Substitutions in a nanobody against an ArsR/SmtB family transcription factor

The target is an ArsR/SmtB family transcription factor from Caldimonas, possibly a single domain of it.

Target sequence: MSETRTDLAQHDAQLVFEQAAELFGLLAAPMRLRIISELCEGERNVSQLLERTGATQANMSQHLAMLYRAGVLTRRRDGSQVYYRLGDRRLAGLCRTLCTDVAAGLHASVPRDP

Starting nanobody, numbered sequentially along its chain: EVQLAESGGGLVEPGGSLRLSCAASGRTSGIFMMGWGRQAPGKQRELVATISTIGITYYVDSVKGRFTISRDNAKNTVYLQMNSLKPEDTAVYYCNAERDIGETDFYDSWGQGTQVTVSS

All structures and binding effects described here are computed rather than measured.

Problem. Is F32I+I54L predicted to make the starting nanobody a better binder?

Solution. No, a worse one. The binder's Phe32, in CDR1, rests against the target's Tyr68 and Arg69, and its Ile54, in CDR2, against Glu22 and Ala70. The variant cannot be placed reliably, so its contacts are unknown. Losing the aromatic ring may matter, but this step cannot separate the substitutions. The starting design stays.

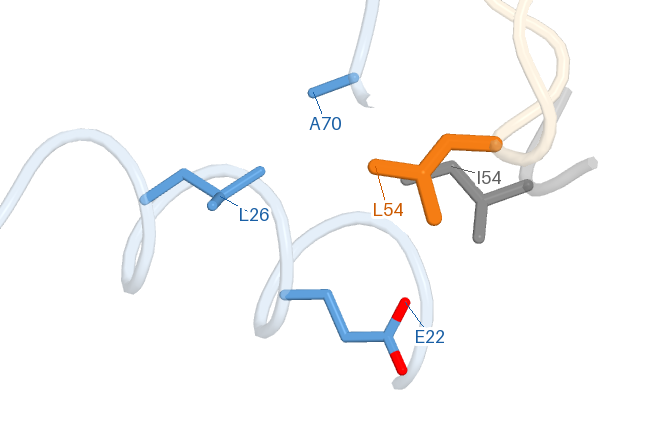
I54L with target residues Glu22, Leu26 and Ala70; in close-ups the old side chain is gray, the new one orange and the target's residues blue. Here and below, any dashes link polar atoms that lie close in one sampled model; the text counts only contacts that most of the models share.

Problem. Might the E103P variant be expected to bind more poorly than the starting design?

Solution. No; binding should be similar. The binder's Glu103, in CDR3, has no lasting contact with the target, whereas Pro103 makes a backbone hydrogen bond to the target's Arg69. That bond brings no evident gain here, and the substitution is not kept.

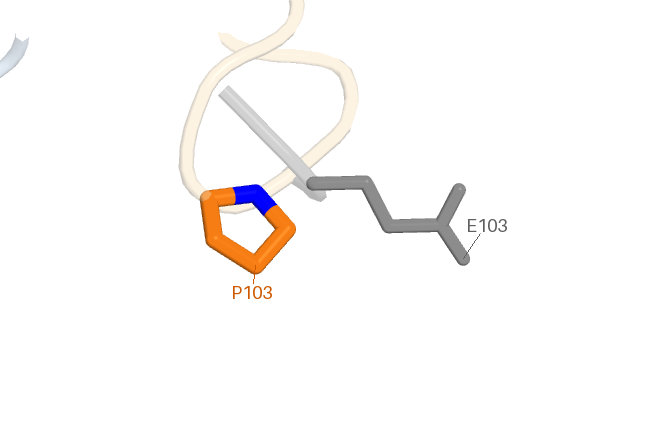
E103P, with the old binder overlaid on the new pose and no target residue near enough to draw.

Problem. Would M34L+I54L+E103P likely compromise the starting design's hold on the target?

Solution. Unlikely; the predicted hold tightens. Binder position 34, in CDR1, makes no steady contact as methionine or leucine. Leu54 meets the target's Glu22 and Ala70 just as isoleucine does, and Pro103 again bonds through its backbone to Arg69. Since E103P alone changes little, the gain presumably needs one or both leucines, though the contacts do not show why. All three substitutions carry forward as the best design so far.

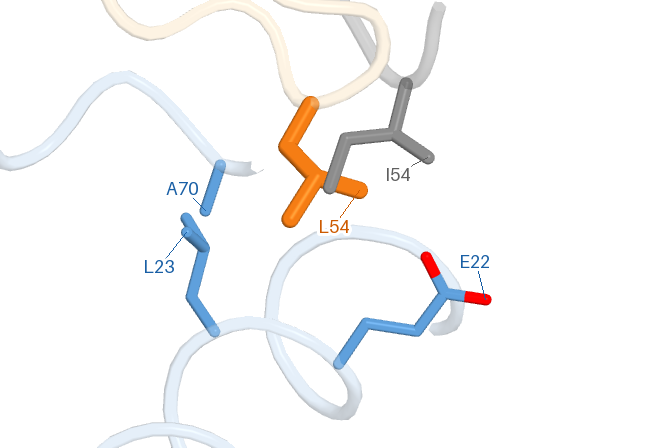
I54L with target residues Glu22, Leu23 and Ala70.

Problem. Would you expect L54Q to destabilise the complex formed by the best design so far?

Solution. Yes, the complex is likely destabilised. The binder's Leu54 lies against the target's helical residues Glu22 and Ala70, but Gln54 only grazes Arg69. The binder shifts: its Ser52 loses Ala70, hydrogen bond included, and its Ile56 moves from Leu23 to Ala70. New contacts from binder Met33 to Tyr68 and binder Asp100 to Arg75 do not compensate. A polar amide probably suits this patch less well than a hydrocarbon, and Leu54 stays.

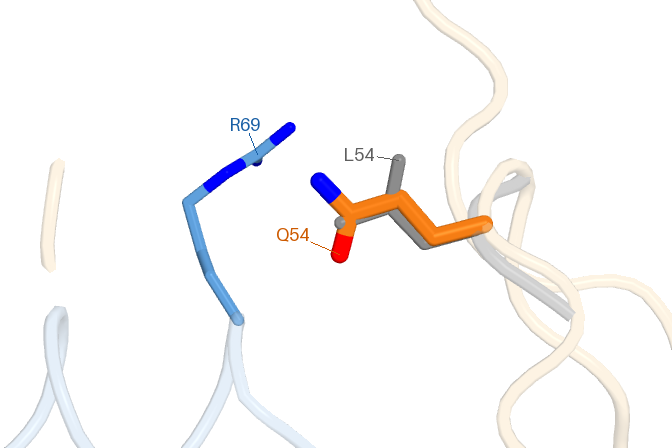
L54Q with target Arg69, the old binder overlaid on the new pose.

Problem. Does E98R improve the predicted binding of the best design so far?

Solution. No, it weakens it. The binder's Glu98, in CDR3, lies against the target's Tyr68, hydrogen-bonds to it and forms a salt bridge with Arg75. Arg98 keeps only the hydrogen bond, while the binder's Thr104 and Phe106 both lose the target's Ala65. A positive charge near Arg75 plausibly unsettles the loop. Glu98 stays.

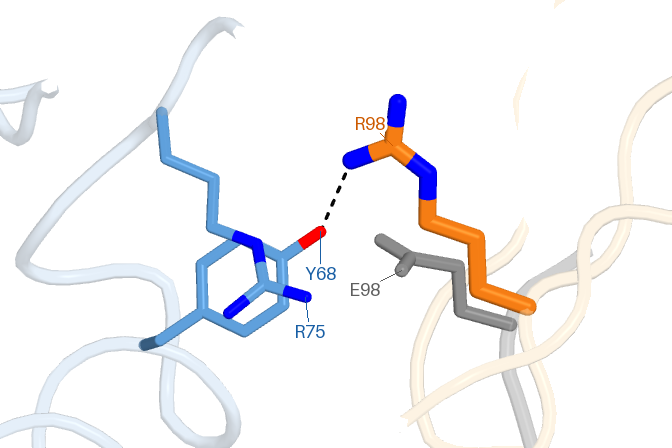
E98R with target residues Tyr68 and Arg75.

Problem. Might F32Y+L54V+T57V be expected to bind more poorly than the best design so far?

Solution. Yes, much poorer binding is expected. The step adds a hydroxyl to the binder's ring beside target Tyr68 and Arg69, shortens the side chain meeting Glu22 and Ala70, and removes a hydroxyl from CDR2's Thr57, which only brushes the target's Asp88 and Arg90. No dependable binding position emerges, so no single substitution can be blamed. None is kept, conservative though each looks.

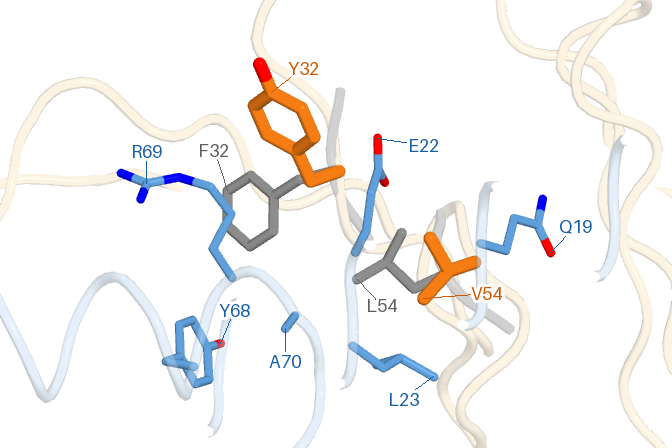
L54V and F32Y overlaid on the earlier design's pose, with target residues Gln19, Glu22, Leu23, Tyr68, Arg69 and Ala70.

Problem. Would T28I+Y58K+D100E likely compromise the hold of the best design so far?

Solution. Yes, the predicted hold is severely compromised. Beforehand, the binder's Thr28 in CDR1 has no regular contact, Tyr58 in CDR2 leans on the target's Thr74 and Gly87, and Asp100 in CDR3 forms a salt bridge with Arg69. The variant's placement is too uncertain to read. Trading a ring for a flexible lysine or lengthening the acid could each be responsible, and all three substitutions are dropped.

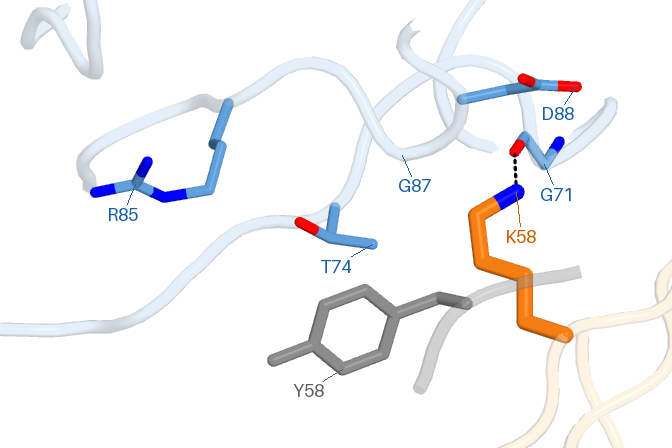
Y58K with target residues Gly71, Thr74, Arg85, Gly87 and Asp88.

Problem. Would you expect Y58N to destabilise the complex of the best design so far?

Solution. No, the complex is likely stabilised. The binder's Asn58 keeps tyrosine's contacts with the target's Thr74 and Gly87 and adds hydrogen bonds to the backbone of Gly71 and Asp88, which both lie in loops. A short amide can donate and accept hydrogen bonds, so it seems well matched to this exposed backbone. Y58N joins the best design so far.

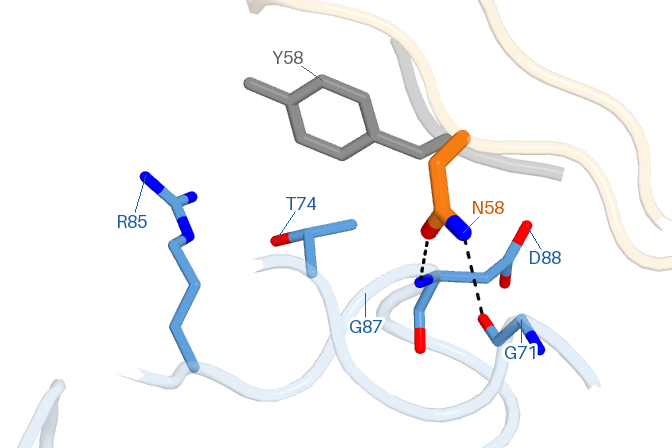
Y58N with target residues Gly71, Thr74, Arg85, Gly87 and Asp88.

Problem. Is S52E+L54D predicted to make the best design so far a better binder?

Solution. No, a far worse one. In CDR2, the binder's Ser52 hydrogen-bonds to the backbone of the target's Ala70, and Leu54 now covers Glu22, Leu23 and Ala70. With two acids in their place, the binder finds no reliable position. Glutamate cannot replace serine as a hydrogen-bond donor, and aspartate brings negative charge toward Glu22 and nonpolar Leu23. Either could explain the result, and neither is kept.

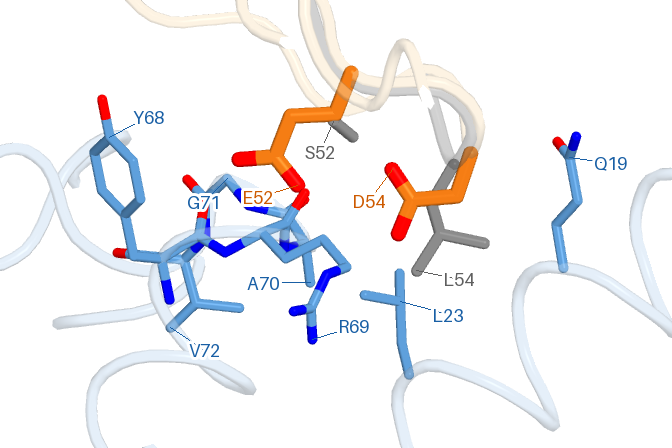
S52E and L54D overlaid on the earlier design's pose, with target residues Gln19, Leu23, Tyr68, Arg69, Ala70, Gly71 and Val72.

Problem. Might F32D+L54F+F106I be expected to bind more poorly than the best design so far?

Solution. Yes, far poorer binding is expected. The binder's Asp32 gains a salt bridge with the target's Arg69 but gives up Tyr68, while Phe54 keeps leucine's partners. In CDR3, Phe106 touches Ala65, Tyr68 and Arg75; Ile106 instead meets Arg75, Arg76, Arg77 and Val82, with a backbone bond to Arg77.

The binder shifts, its Asp100 and Pro103 lose their bonds to Arg69, and Pro103 turns to the target's Ser61 and Tyr84. The new contacts apparently cannot replace the original arrangement, though the cause cannot be pinned on one substitution. The variant is dropped.

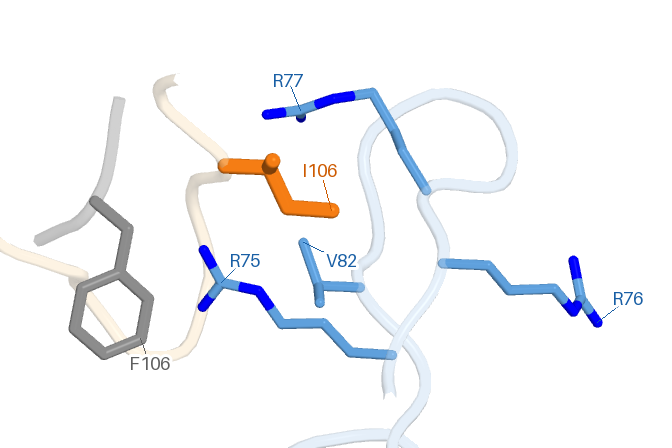
F106I with target residues Arg75, Arg76, Arg77 and Val82, the old binder overlaid on the new pose.

Problem. Would S52G+T53V likely compromise the hold of the best design so far?

Solution. Yes, and the predicted loss is large. Glycine removes the binder side chain that bonds to the target's Ala70, and valine replaces Thr53, which only skims the target's Gln19. The variant has no trustworthy placement. The missing serine hydroxyl is the more obvious suspect, but it is not tested alone. Both original residues stay.

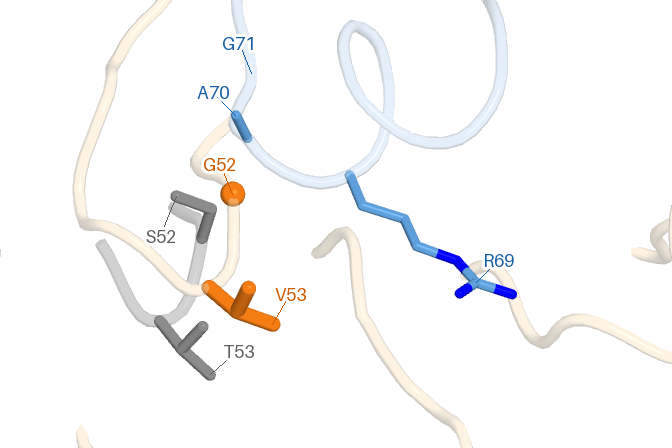
S52G and T53V with target residues Arg69, Ala70 and Gly71.

Problem. Would you expect T53L+D100W to destabilise the complex of the best design so far?

Solution. Yes, it is likely destabilised. The binder's Leu53 loses threonine's faint contact with the target's Gln19. Trp100 lies against Arg69 in place of aspartate's salt bridge, and the binder's Pro103 loses its backbone bond to that arginine. The bulky ring may disturb how CDR3 meets Arg69, although T53L could contribute. Neither is kept.

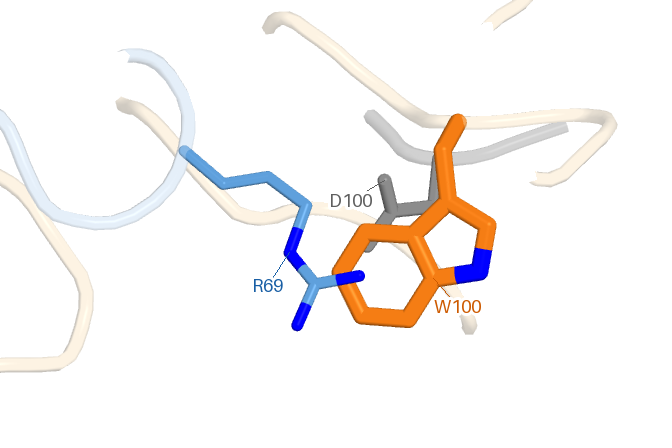
D100W with target Arg69.

Problem. Is D100A+F106D predicted to make the best design so far a better binder?

Solution. Yes, it is. The binder's Ala100 gives up the salt bridge and hardly reaches the target's Arg69. Asp106 exchanges phenylalanine's contacts with Ala65, Tyr68 and Arg75 for salt bridges to both Arg69 and Arg75. The binder's Gly102 and Asp105 add backbone bonds to Arg69, while its Glu98 loses the bridge to Arg75. An acid seems better placed at 106, where it serves two arginines, though the substitutions are tested together. Both carry forward.

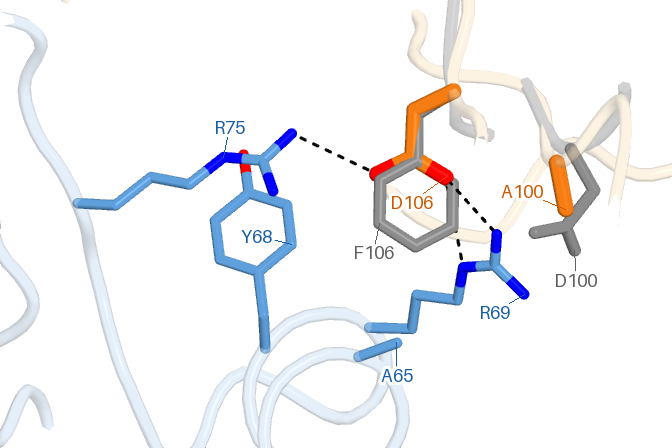
F106D and D100A with target residues Ala65, Tyr68, Arg69 and Arg75.

Problem. Might N58G be expected to bind more poorly than the best design so far?

Solution. Yes, much poorer binding is expected. Glycine has no side chain to reproduce binder Asn58's bonds to the target's Gly71 and Asp88, or its fit against Thr74 and Gly87, and the variant cannot be positioned with confidence. Since tyrosine works here without those bonds, lost packing or added flexibility probably matters too. Asn58 stays.

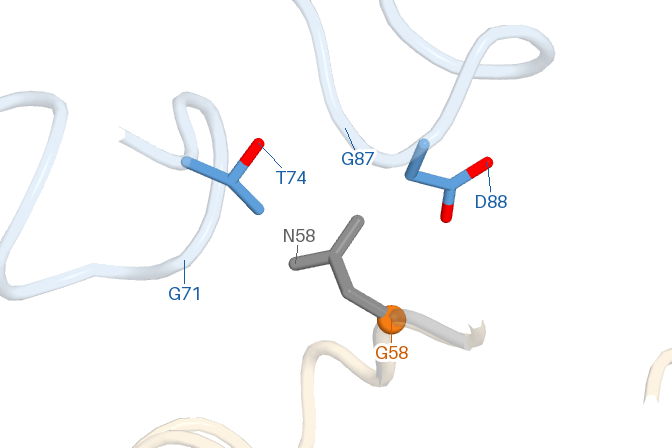
N58G overlaid on the earlier design's pose, with target residues Gly71, Thr74, Gly87 and Asp88.

Problem. Would D106Y likely compromise the hold of the best design so far?

Solution. Yes, the predicted hold loosens. The binder's Tyr106 sits against the target's Tyr68, Arg69 and Arg75, but both salt bridges disappear. The binder's Gly102 and Pro103 also lose their backbone bonds to Arg69, and its Thr104 leaves Ala65. This single substitution suggests that Asp106 both pairs with the arginines and helps organise the loop around Arg69. It stays.

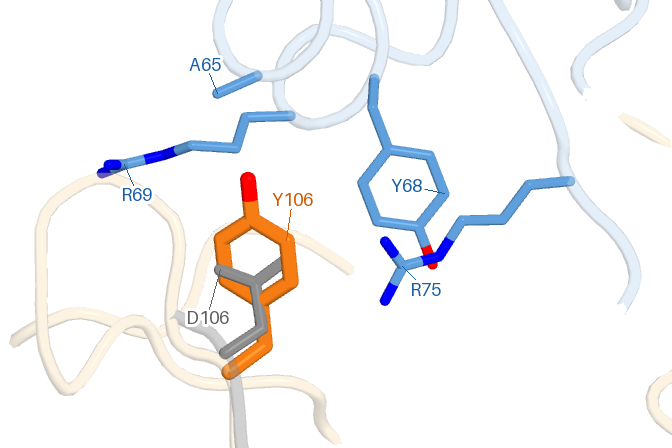
D106Y with target residues Ala65, Tyr68, Arg69 and Arg75.

Problem. Would you expect T57A to destabilise the complex of the best design so far?

Solution. No, its stability likely stays about the same. The binder's Thr57 makes only glancing contact with the target's Asp88, and Ala57 makes no steady contact, so there seems little to lose. The substitution is not kept.

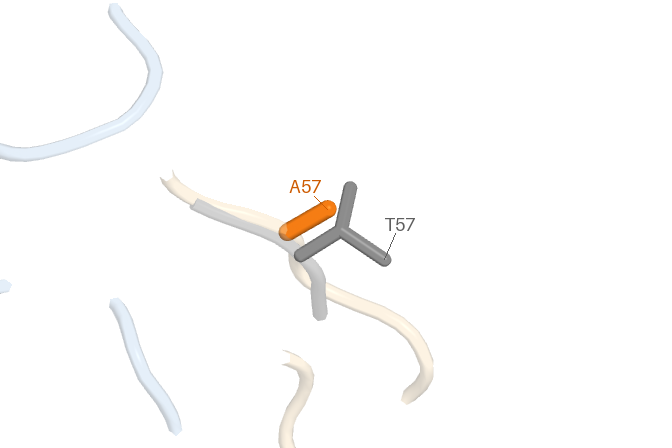
T57A, with no target residue near enough to draw.

The best design overall carries M34L+I54L+Y58N+D100A+E103P+F106D. It is predicted to bind far better than the starting nanobody, with moderate confidence in the modelled interface.

Final sequence: EVQLAESGGGLVEPGGSLRLSCAASGRTSGIFMLGWGRQAPGKQRELVATISTLGITNYVDSVKGRFTISRDNAKNTVYLQMNSLKPEDTAVYYCNAERAIGPTDDYDSWGQGTQVTVSS

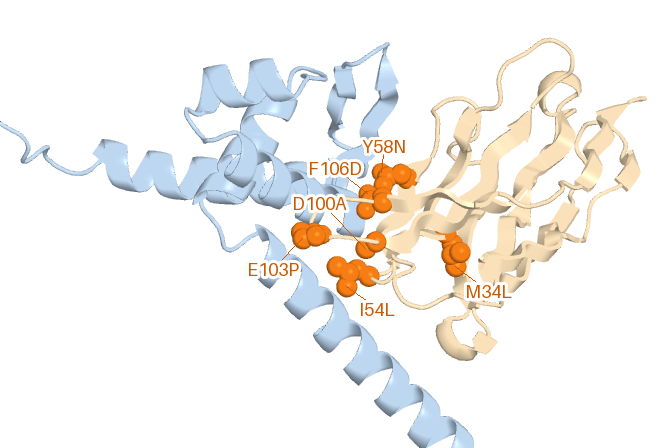
The whole final complex, with the target pale blue, the binder pale orange and the side chains that differ from the start shown as orange spheres.

The predictions favor a binder whose CDR3 engages the target's Arg69 and Arg75. That means aspartate at binder position 106, tested with alanine at 100, and backbone bonds to Arg69 from Gly102, Pro103 and Asp105. The binder's Glu98 hydrogen-bonds to Tyr68, and its Thr104 rests on the helix bearing Ser61, Gln62 and Ala65. In CDR1, Phe32 covers Tyr68 and Arg69; every variant replacing it fares worse, though always with other substitutions present.

In CDR2, the predictions favor nonpolar Leu54 and Ile56 around the target's Leu23, small Ser52 bonding to the backbone of Ala70, and Asn58 bridging the backbones of Gly71 and Asp88. Position 57 tolerates alanine. They argue against glutamine at 54, glycine at 58, arginine at 98 and a return to an aromatic ring at 106. Less certainly, because the evidence comes from combined substitutions, they also argue against acids at 52 and 54, glycine at 52 and a bulky ring at 100.